A single asparagine near the end of a helix sits at the center of this site, with hydrophobic side chains on one side and a glutamate next door. It belongs to the target, an HTH arsR-type domain-containing protein from Bacteroidota, and the binder is a nanobody. Every structure and binding outcome here comes from computation, not from measurement.

Target: MVHTASFNNSIGFDEDLKIASSILRALAHPLRFKILNFINENDSVNVYSIYSVLNLDQSITSQQLRILREAGVVYTKRKGKEIFYSLQISQLKKIAEILSYFEKT

Starting nanobody: QVQLVESGGGLVQPGGSLRLSCAASGFNFELFYLYWVRQAPGKGPEWLSHMSPLSDDAKYTDSVKGRFTISRDNAKNTLYLQMNSLKPDDTAVYYCVALSIFDTSRLYWGQGTQVTVSS

In silico complex, binder last:
């Protein structure tokens, strides 16, 4: 990641770049990309749906979801006995804004 | 599951206007590229316009630029195509198409809506 001192020294811009870097690291894995696409195509899903439909190991799926949640790109809601995962649109928008800034320079 | 349903087509005289709608359900509308595509009888598909995900940027092919306007309402999960100054050459079935930012190998198509421009 290019250091923010080269482009913009504002504190808000520096924080956006750190957030973008964390999100990009979470997305830099083929399996996590596949899981994100499944959630994207189904709006909100439980863990069972993810690993059963995508034919993935349950333990590995849970580990990947933890990584995505810790990066802030997915969030959870309890619905009865089940936990459902949804995409965190606000975090993904931060990526798009930062990439757009670099394209303008 | 990605579901797209177009509406708003019909018969209109040259110079007239129509507004097409594409109702989307079952997915995160904001994270898809959204297209309008038309197919006239005996011709291949023509990709008219699209909007990128997470952006208000709109792109148009030359044949419709200035006459057609693509827009979306994320709260209603709906894509629109405002068509003005319609010509007989615009007669076609119009399709809404969606492409996930996470999977560029799979397109989702609506059923299409017929637009007929004739006097």
């Amino acid at each position: 990641m290019v250091h923010t001192a080269s482009f913009n020294n504002s504190i808000g811009f520096d924080e956006d770049l750190k957030i973008a870097s964390s999100i990009l690291r979470a997305l830099a894995h083929p399996l996590r990309f596949k899981i994100l696409n499944f959630i994207n195509e189904n709006d909100s899903v439980n863990v069972y749906s993810i690993y059963s439909v995508l034919n993935l190991d349950q333990s590995i799926t849970s580990q990947q979801l933890r990584i995505l949640r810790e990066a802030g790109v997915v969030y959870t809601k309890r619905k009865g006995k089940e936990i459902f995962y949804s995409l965190q649109i606000s975090q993904l928008k931060k990526i798009a804004e930062i990439l757009s800034y670099f394209e303008k320079t | 599951q990605v579901q797209l349903v177009e509406s708003g087509g019909g018969l209109v005289q040259p110079g007239g206007s129509l507004r097409l709608s594409c109702a989307a359900s079952g997915f995160n509308f904001e994270l898809f590229y959204l297209y309008w595509v038309r197919q006239a009888p005996g011709k291949g598909p023509e990709w008219l316009s699209h909007m990128s995900p997470l952006s208000d940027d709109a792109k148009y092919t030359d044949s419709v630029k200035g006459r057609f306007t693509i827009s979306r309402d994320n709260a209603k999960n709906t894509l629109y195509l405002q068509m003005n100054s319609l010509k007989p050459d615009d007669t076609a079935v119009y399709y809404c198409v969606a492409l996930s930012i996470f999977d560029t190998s799979r397109l989702y198509w609506g059923q299409g809506t017929q637009v007929t421009v004739s006097s």

Residues are numbered sequentially along each chain, not by an antibody scheme. All changes are in the nanobody, and each mutant is compared with the reference, the best design so far.

## Mutant 1: Leu31Ile + Phe32Glu + Arg106Phe

Problem: Leu31 touches the target's Asn40, Leu87, Ile89 and Leu92, Phe32 covers its Asn40 and Glu41, and Arg106 forms a salt bridge with that glutamate. What does replacing all three do?

Solution: Predicted binding is weaker, with no reliable pose. Adding an acid near Glu41 while removing a positive partner may be costly, but the changes cannot be separated.

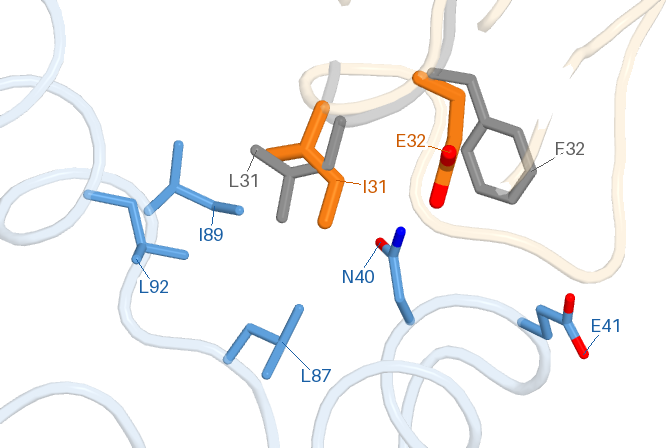
Leu31Ile and Phe32Glu overlaid on the reference pose near the target's Asn40 and Glu41, with old side chains gray, new ones orange and target residues blue. Only one of the repeated predictions is pictured each time, with dashes for its possible hydrogen bonds; the description keeps to bonds found in a majority of the models.

## Mutant 2: Ser100Asn + Ile101Ser + Phe102Ser

Problem: In CDR3, Ser100 hydrogen-bonds to the target's Asn37 and Asn40, Ile101 grazes its Phe33 and Asn40, and Phe102 contacts its Phe33, Leu36, Asn37 and Asn40. Can this stretch be entirely polar?

Solution: The mutant has weaker predicted binding and an uncertain placement. Losing two hydrophobic side chains is one plausible cause.

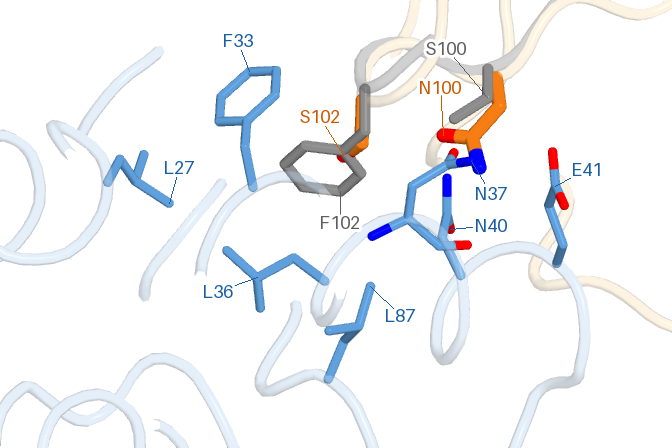
Phe102Ser and Ser100Asn overlaid on the reference pose by the target's Phe33, Asn37 and Asn40.

## Mutant 3: Phe27Val

Problem: Phe27, in CDR1, rests against the target's Glu41. How does a smaller hydrophobe compare?

Solution: Predicted binding weakens and the pose is unclear. Valine may fall short of Glu41 or support the loop less well.

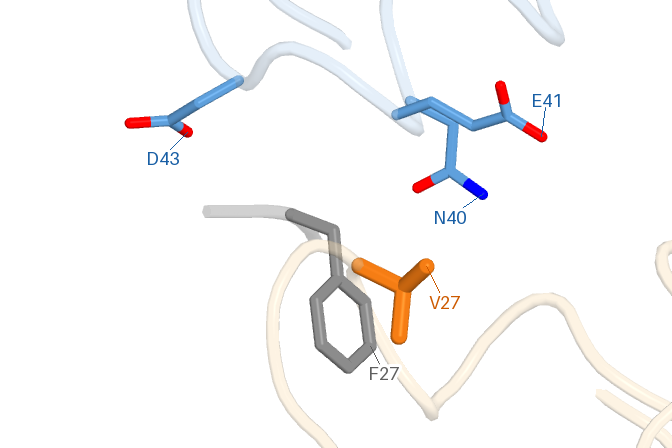
Phe27Val near the target's Asn40, Glu41 and Asp43.

## Mutant 4: Phe102Tyr

Problem: Phe102 lies against the target's Phe33, Leu36, Asn37 and Asn40. What does an added hydroxyl do?

Solution: It gives weaker predicted binding, without a dependable pose. This partly hydrophobic patch may lack room or a partner for the hydroxyl.

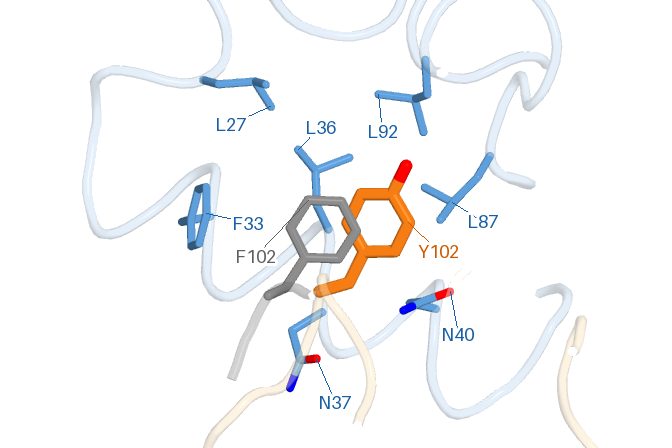
Phe102Tyr overlaid on the reference pose by the target's Phe33 and Leu36.

## Mutant 5: Phe32Val

Problem: Phe32 spans the target's Asn40 and Glu41. Can valine fill that role?

Solution: Predicted binding is weaker, and no clear pose emerges. A broad ring probably covers these side chains better than a short branch.

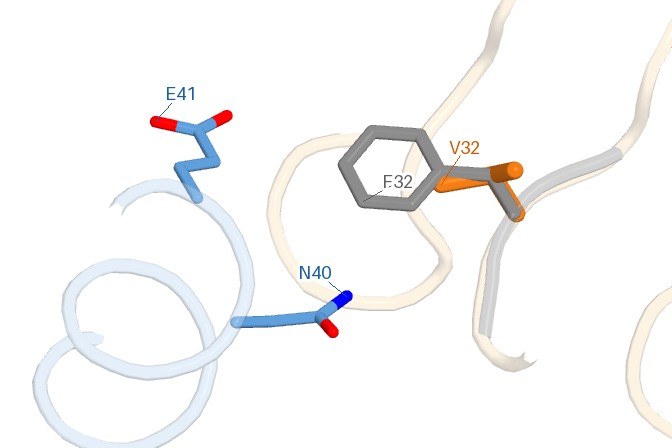
Phe32Val overlaid on the reference pose beside the target's Asn40 and Glu41.

## Mutant 6: Leu31Asn

Problem: Leu31 makes a backbone hydrogen bond to the target's Asn40 and nestles against its Leu87, Ile89 and Leu92. How does a polar residue of similar size fare?

Solution: Asparagine is predicted to bind more weakly, in an uncertain position. An amide likely gives up water here and gains little from hydrophobic neighbors.

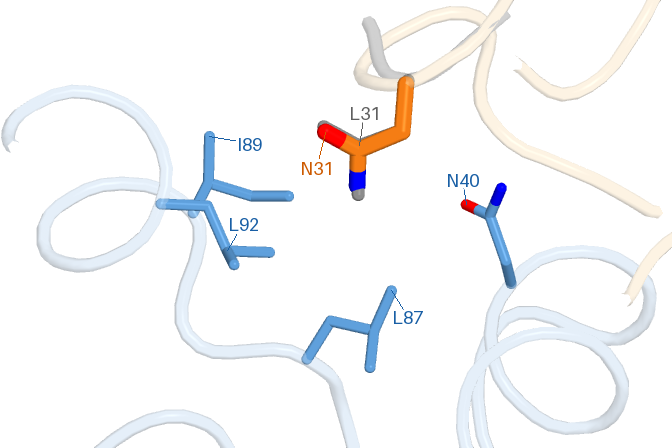
Leu31Asn overlaid on the reference pose by the target's Leu87, Ile89 and Leu92.

## Mutant 7: Leu31His + Phe32Tyr + Leu54Asp

Problem: Leu31 and Phe32 both touch the target's Asn40, while Leu54, in CDR2, meets its Lys93 and Ala96. What if all three become more polar?

Solution: Weaker predicted binding follows, with the pose unresolved. Any attraction between aspartate and Lys93 may be outweighed by poorer hydrophobic packing, though no single change can be blamed.

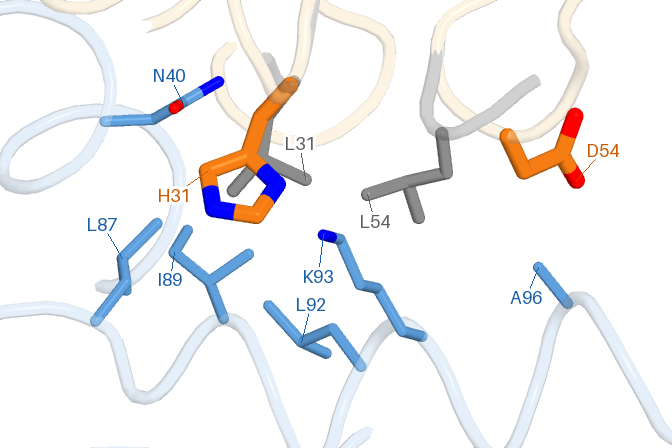
Leu31His and Leu54Asp overlaid on the reference pose near the target's Ile89, Lys93 and Ala96.

## Mutant 8: Asp103Asn

Problem: Asp103 sits close to the target's Glu41, another acid. What happens with a neutral amide?

Solution: Predicted binding is stronger, and this mutant becomes the reference. Asn103 only brushes the target's Asn37 and Glu41, and the nanobody's Arg106 loses its salt bridge to Glu41. The gain therefore probably comes from relieving charge repulsion.

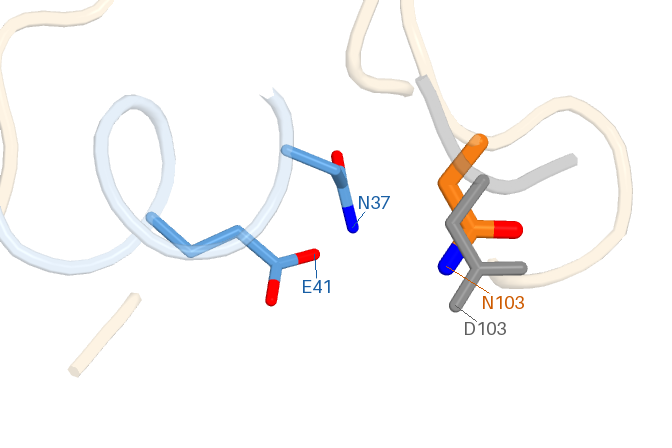
Asp103Asn beside the target's Asn37 and Glu41.

## Mutant 9: Glu30Phe

Problem: Glu30 leans on the target's Ile89 and Lys93, forming a salt bridge with the lysine. How does an aromatic ring compare?

Solution: Predicted binding is much weaker, and the pose is doubtful. Phenylalanine cannot make the salt bridge, and its bulk may also fit poorly.

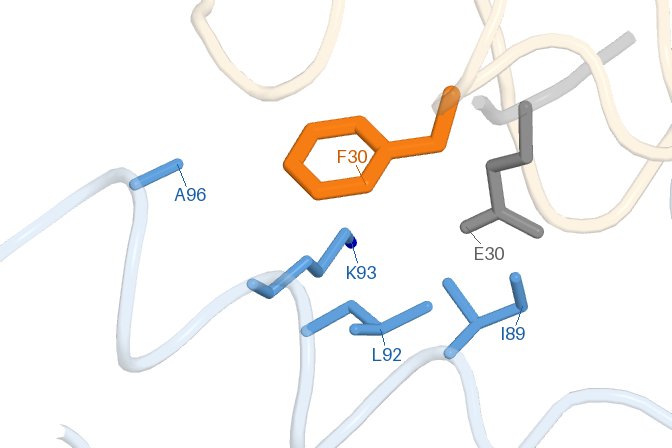
Glu30Phe near the target's Ile89 and Lys93.

## Mutant 10: Ser100Thr

Problem: Ser100 hydrogen-bonds to the target's Asn37 and Asn40. What difference does one methyl group make?

Solution: The result is far weaker predicted binding and no trustworthy pose. Threonine keeps the hydroxyl, so crowding or a shift in its direction is the likely trouble.

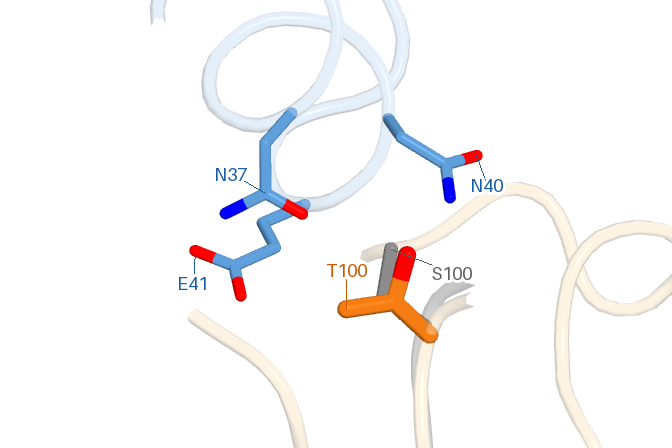
Ser100Thr overlaid on the reference pose by the target's Asn37 and Asn40.

## Mutant 11: Phe102Ile

Problem: Phe102 now reaches the target's Leu92 as well as its Phe33, Leu36, Asn37 and Asn40. Can an aliphatic side chain substitute?

Solution: Predicted binding falls sharply, leaving the placement uncertain. Hydrophobicity alone seems insufficient, perhaps because isoleucine lacks the ring's reach and flat face.

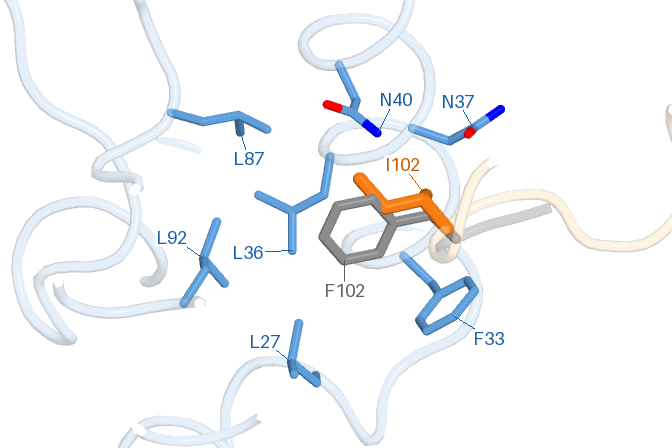
Phe102Ile overlaid on the reference pose by the target's Phe33, Leu36 and Leu92.

## Mutant 12: Leu31Ile + Leu54Met + Phe102Met

Problem: In this reference, Leu31 touches the target's Asn40 and Ile89, Leu54 its Ala96, and Phe102 the patch around its Leu36. What do three hydrophobic swaps do?

Solution: Together they make predicted binding much weaker, with no settled pose. Losing the ring at 102 could explain this, but the other changes may contribute.

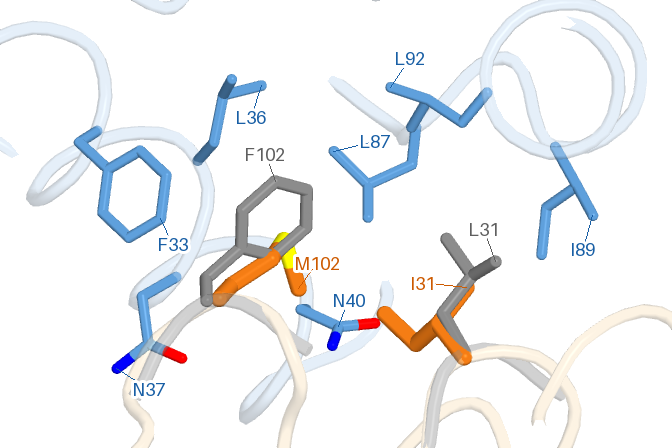
Phe102Met and Leu31Ile overlaid on the reference pose near the target's Leu36, Asn40 and Ile89.

## Mutant 13: Leu54Tyr + Phe102Leu + Tyr108Val

Problem: Leu54 contacts the target's Ala96, Phe102 its Leu36 patch, and Tyr108 hydrogen-bonds to and covers its Glu41. What if CDR2 gains a ring and CDR3 loses two?

Solution: Predicted binding is far weaker and the pose unreliable. Valine cannot supply tyrosine's hydrogen bond, and leucine may underfill the patch, though neither effect is isolated.

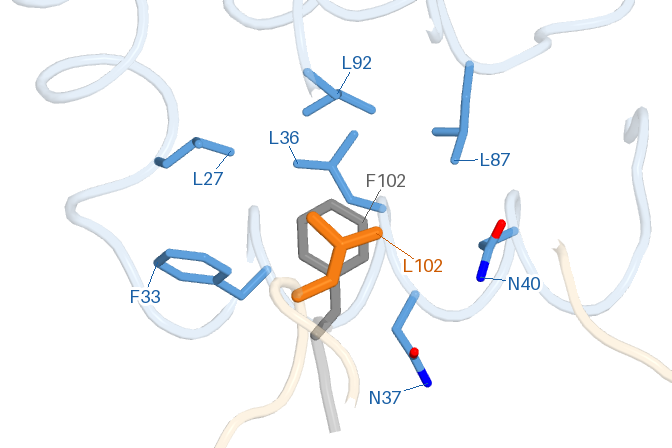
Phe102Leu near the target's Phe33, Leu36 and Leu92.

## Mutant 14: Phe102Gln

Problem: Phe102's neighbors include the target's polar Asn37 and Asn40. Would an amide suit them?

Solution: Glutamine brings much weaker predicted binding and an ill-defined pose. Any new hydrogen bonds probably cannot repay the lost packing against the target's Phe33, Leu36 and Leu92.

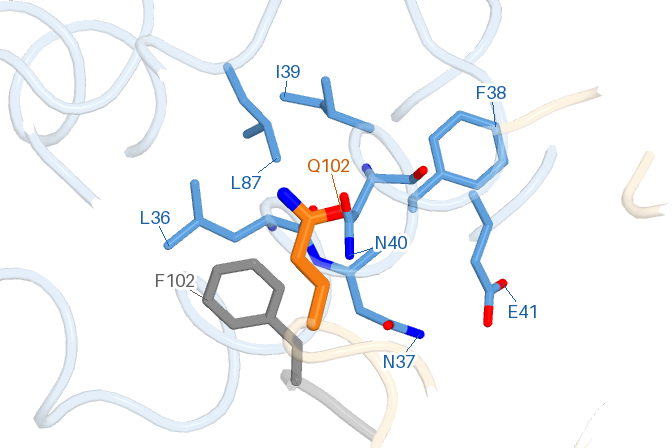
Phe102Gln overlaid on the reference pose by the target's Leu36, Asn37 and Asn40.

## Mutant 15: Asn103Ser

Problem: Asn103 lightly touches the target's Asn37 and Glu41. How does a shorter polar residue fare?

Solution: Serine gives stronger predicted binding and joins Asp103Asn's line of descent as the new reference. It grazes only Asn37. A small neutral residue may simply fit more easily, but the contacts offer no clear explanation.

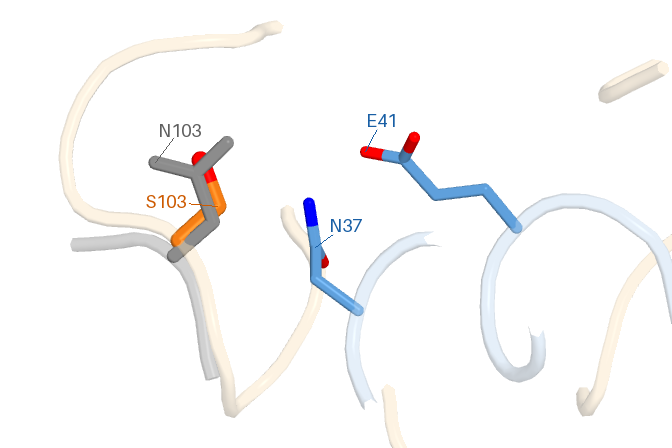
Asn103Ser beside the target's Asn37 and Glu41.

## Mutant 16: Phe27Thr + Leu31Trp + Arg106Lys

Problem: Phe27 contacts the target's Glu41, which Arg106 now just skims, and Leu31 sits against its Asn40, Leu87, Ile89 and Leu92. What does redistributing this bulk do?

Solution: Predicted binding is much weaker, with no convincing pose. Shrinking position 27 echoes Phe27Val, and tryptophan may overfill position 31, but their shares are unknown.

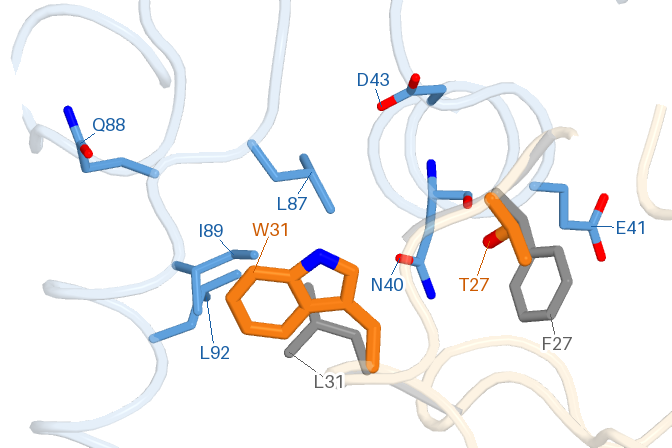
Leu31Trp and Phe27Thr overlaid on the reference pose near the target's Glu41, Leu87 and Ile89.

## Mutant 17: Gly26Tyr + Ser100Leu + Phe102Leu

Problem: Gly26 brushes the target's Glu41, Asn42 and Asp43, Ser100 bonds to its Asn37 and Asn40, and Phe102 covers its Leu36 patch. How do a tyrosine and two leucines compare?

Solution: The combination has far weaker predicted binding and an uncertain pose. It removes both the serine hydroxyl and the ring at 102, and either loss could matter.

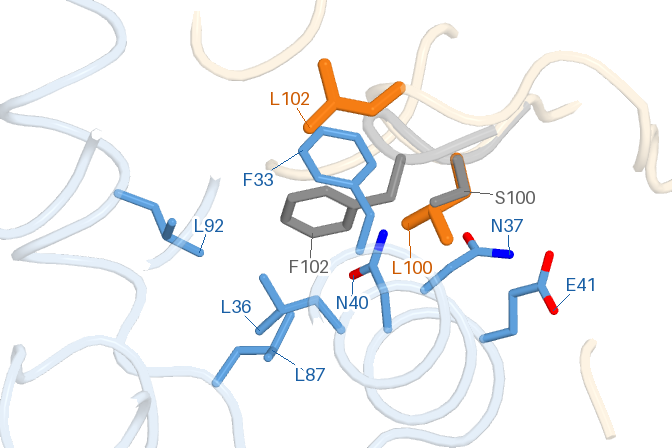
Phe102Leu and Ser100Leu overlaid on the reference pose by the target's Leu36, Asn37 and Asn40.

## Mutant 18: Leu54Arg + Asp57Ser + Leu99Ala

Problem: Leu54 now rests on the target's Lys93, while Asp57 and Leu99 make no lasting target contact. What follows from changing all three?

Solution: Predicted binding is stronger, and all three changes enter the reference. Arg54 lies along the target's Lys93, Lys94 and Glu97, while Ser57 and Ala99 still make no stable contact. The nanobody's Asn28 loses a hydrogen bond to the target's Asn40 but gains packing against its Asp43 and Ile89, and the nanobody's Leu31 reaches Lys93. Arginine's length may help, though the other two changes could act by reshaping the loops.

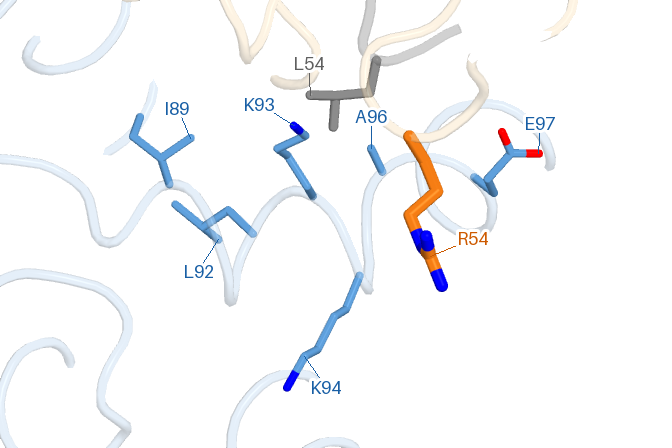
Leu54Arg beside the target's Lys93, Lys94 and Glu97.

## Mutant 19: Ser100Glu

Problem: Ser100 still hydrogen-bonds to the target's Asn37 and Asn40. Can a carboxylate take over?

Solution: Predicted binding becomes much weaker, and the pose is in doubt. Like threonine, glutamate may be too large, and it also brings negative charge near the target's Glu41.

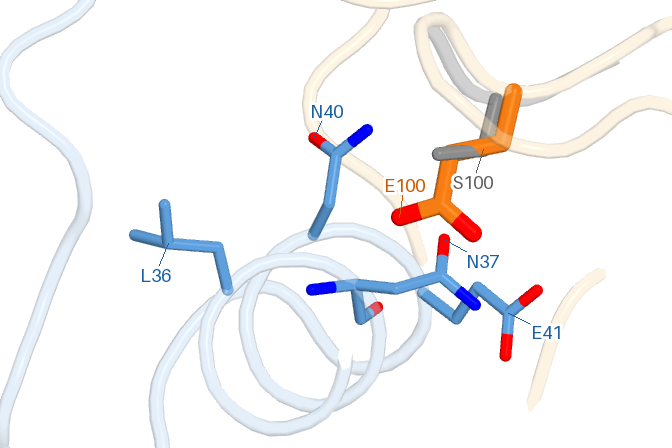
Ser100Glu overlaid on the reference pose by the target's Asn37, Asn40 and Glu41.

## What this target wants

The best design is mutant 18, which differs from the start by Leu54Arg + Asp57Ser + Leu99Ala + Asp103Ser. Its predicted binding is far stronger, and its interface is modelled with confidence.

Best design: QVQLVESGGGLVQPGGSLRLSCAASGFNFELFYLYWVRQAPGKGPEWLSHMSPRSDSAKYTDSVKGRFTISRDNAKNTLYLQMNSLKPDDTAVYYCVAASIFSTSRLYWGQGTQVTVSS

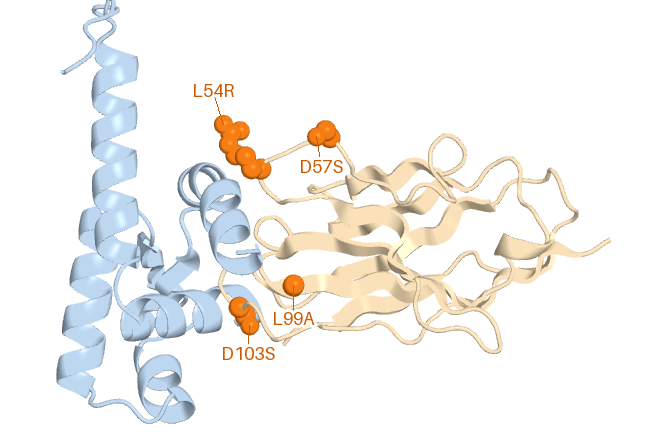
The whole final complex, with the target pale blue, the nanobody pale orange and side chains that differ from the start as orange spheres.

The predictions favor a close fit around the target's Asn40. In CDR3, that means a small hydroxyl, Ser100, bonding to Asn37 and Asn40, and a plain aromatic ring, Phe102, against the target's Phe33, Leu36 and Leu92. In CDR1, they favor hydrophobic Leu31 against the target's Leu87, Ile89 and Leu92, and acidic Glu30 opposite its Lys93. The nanobody's Asn28 hydrogen-bonds to the target backbone but is never varied.

Around the target's Glu41, the predictions favor rings at nanobody positions 27 and 32 and a small neutral residue at 103. The nanobody's Tyr108 also bonds to that glutamate, and its Arg54 extends contact along the target's Lys93 to Glu97, although neither position is tested alone.

The changes to avoid, by these predictions, are an acid near Glu41, a polar residue at 31, smaller side chains at 27 or 32, losing the charge at 30, extra bulk at 100, and even close substitutes for Phe102.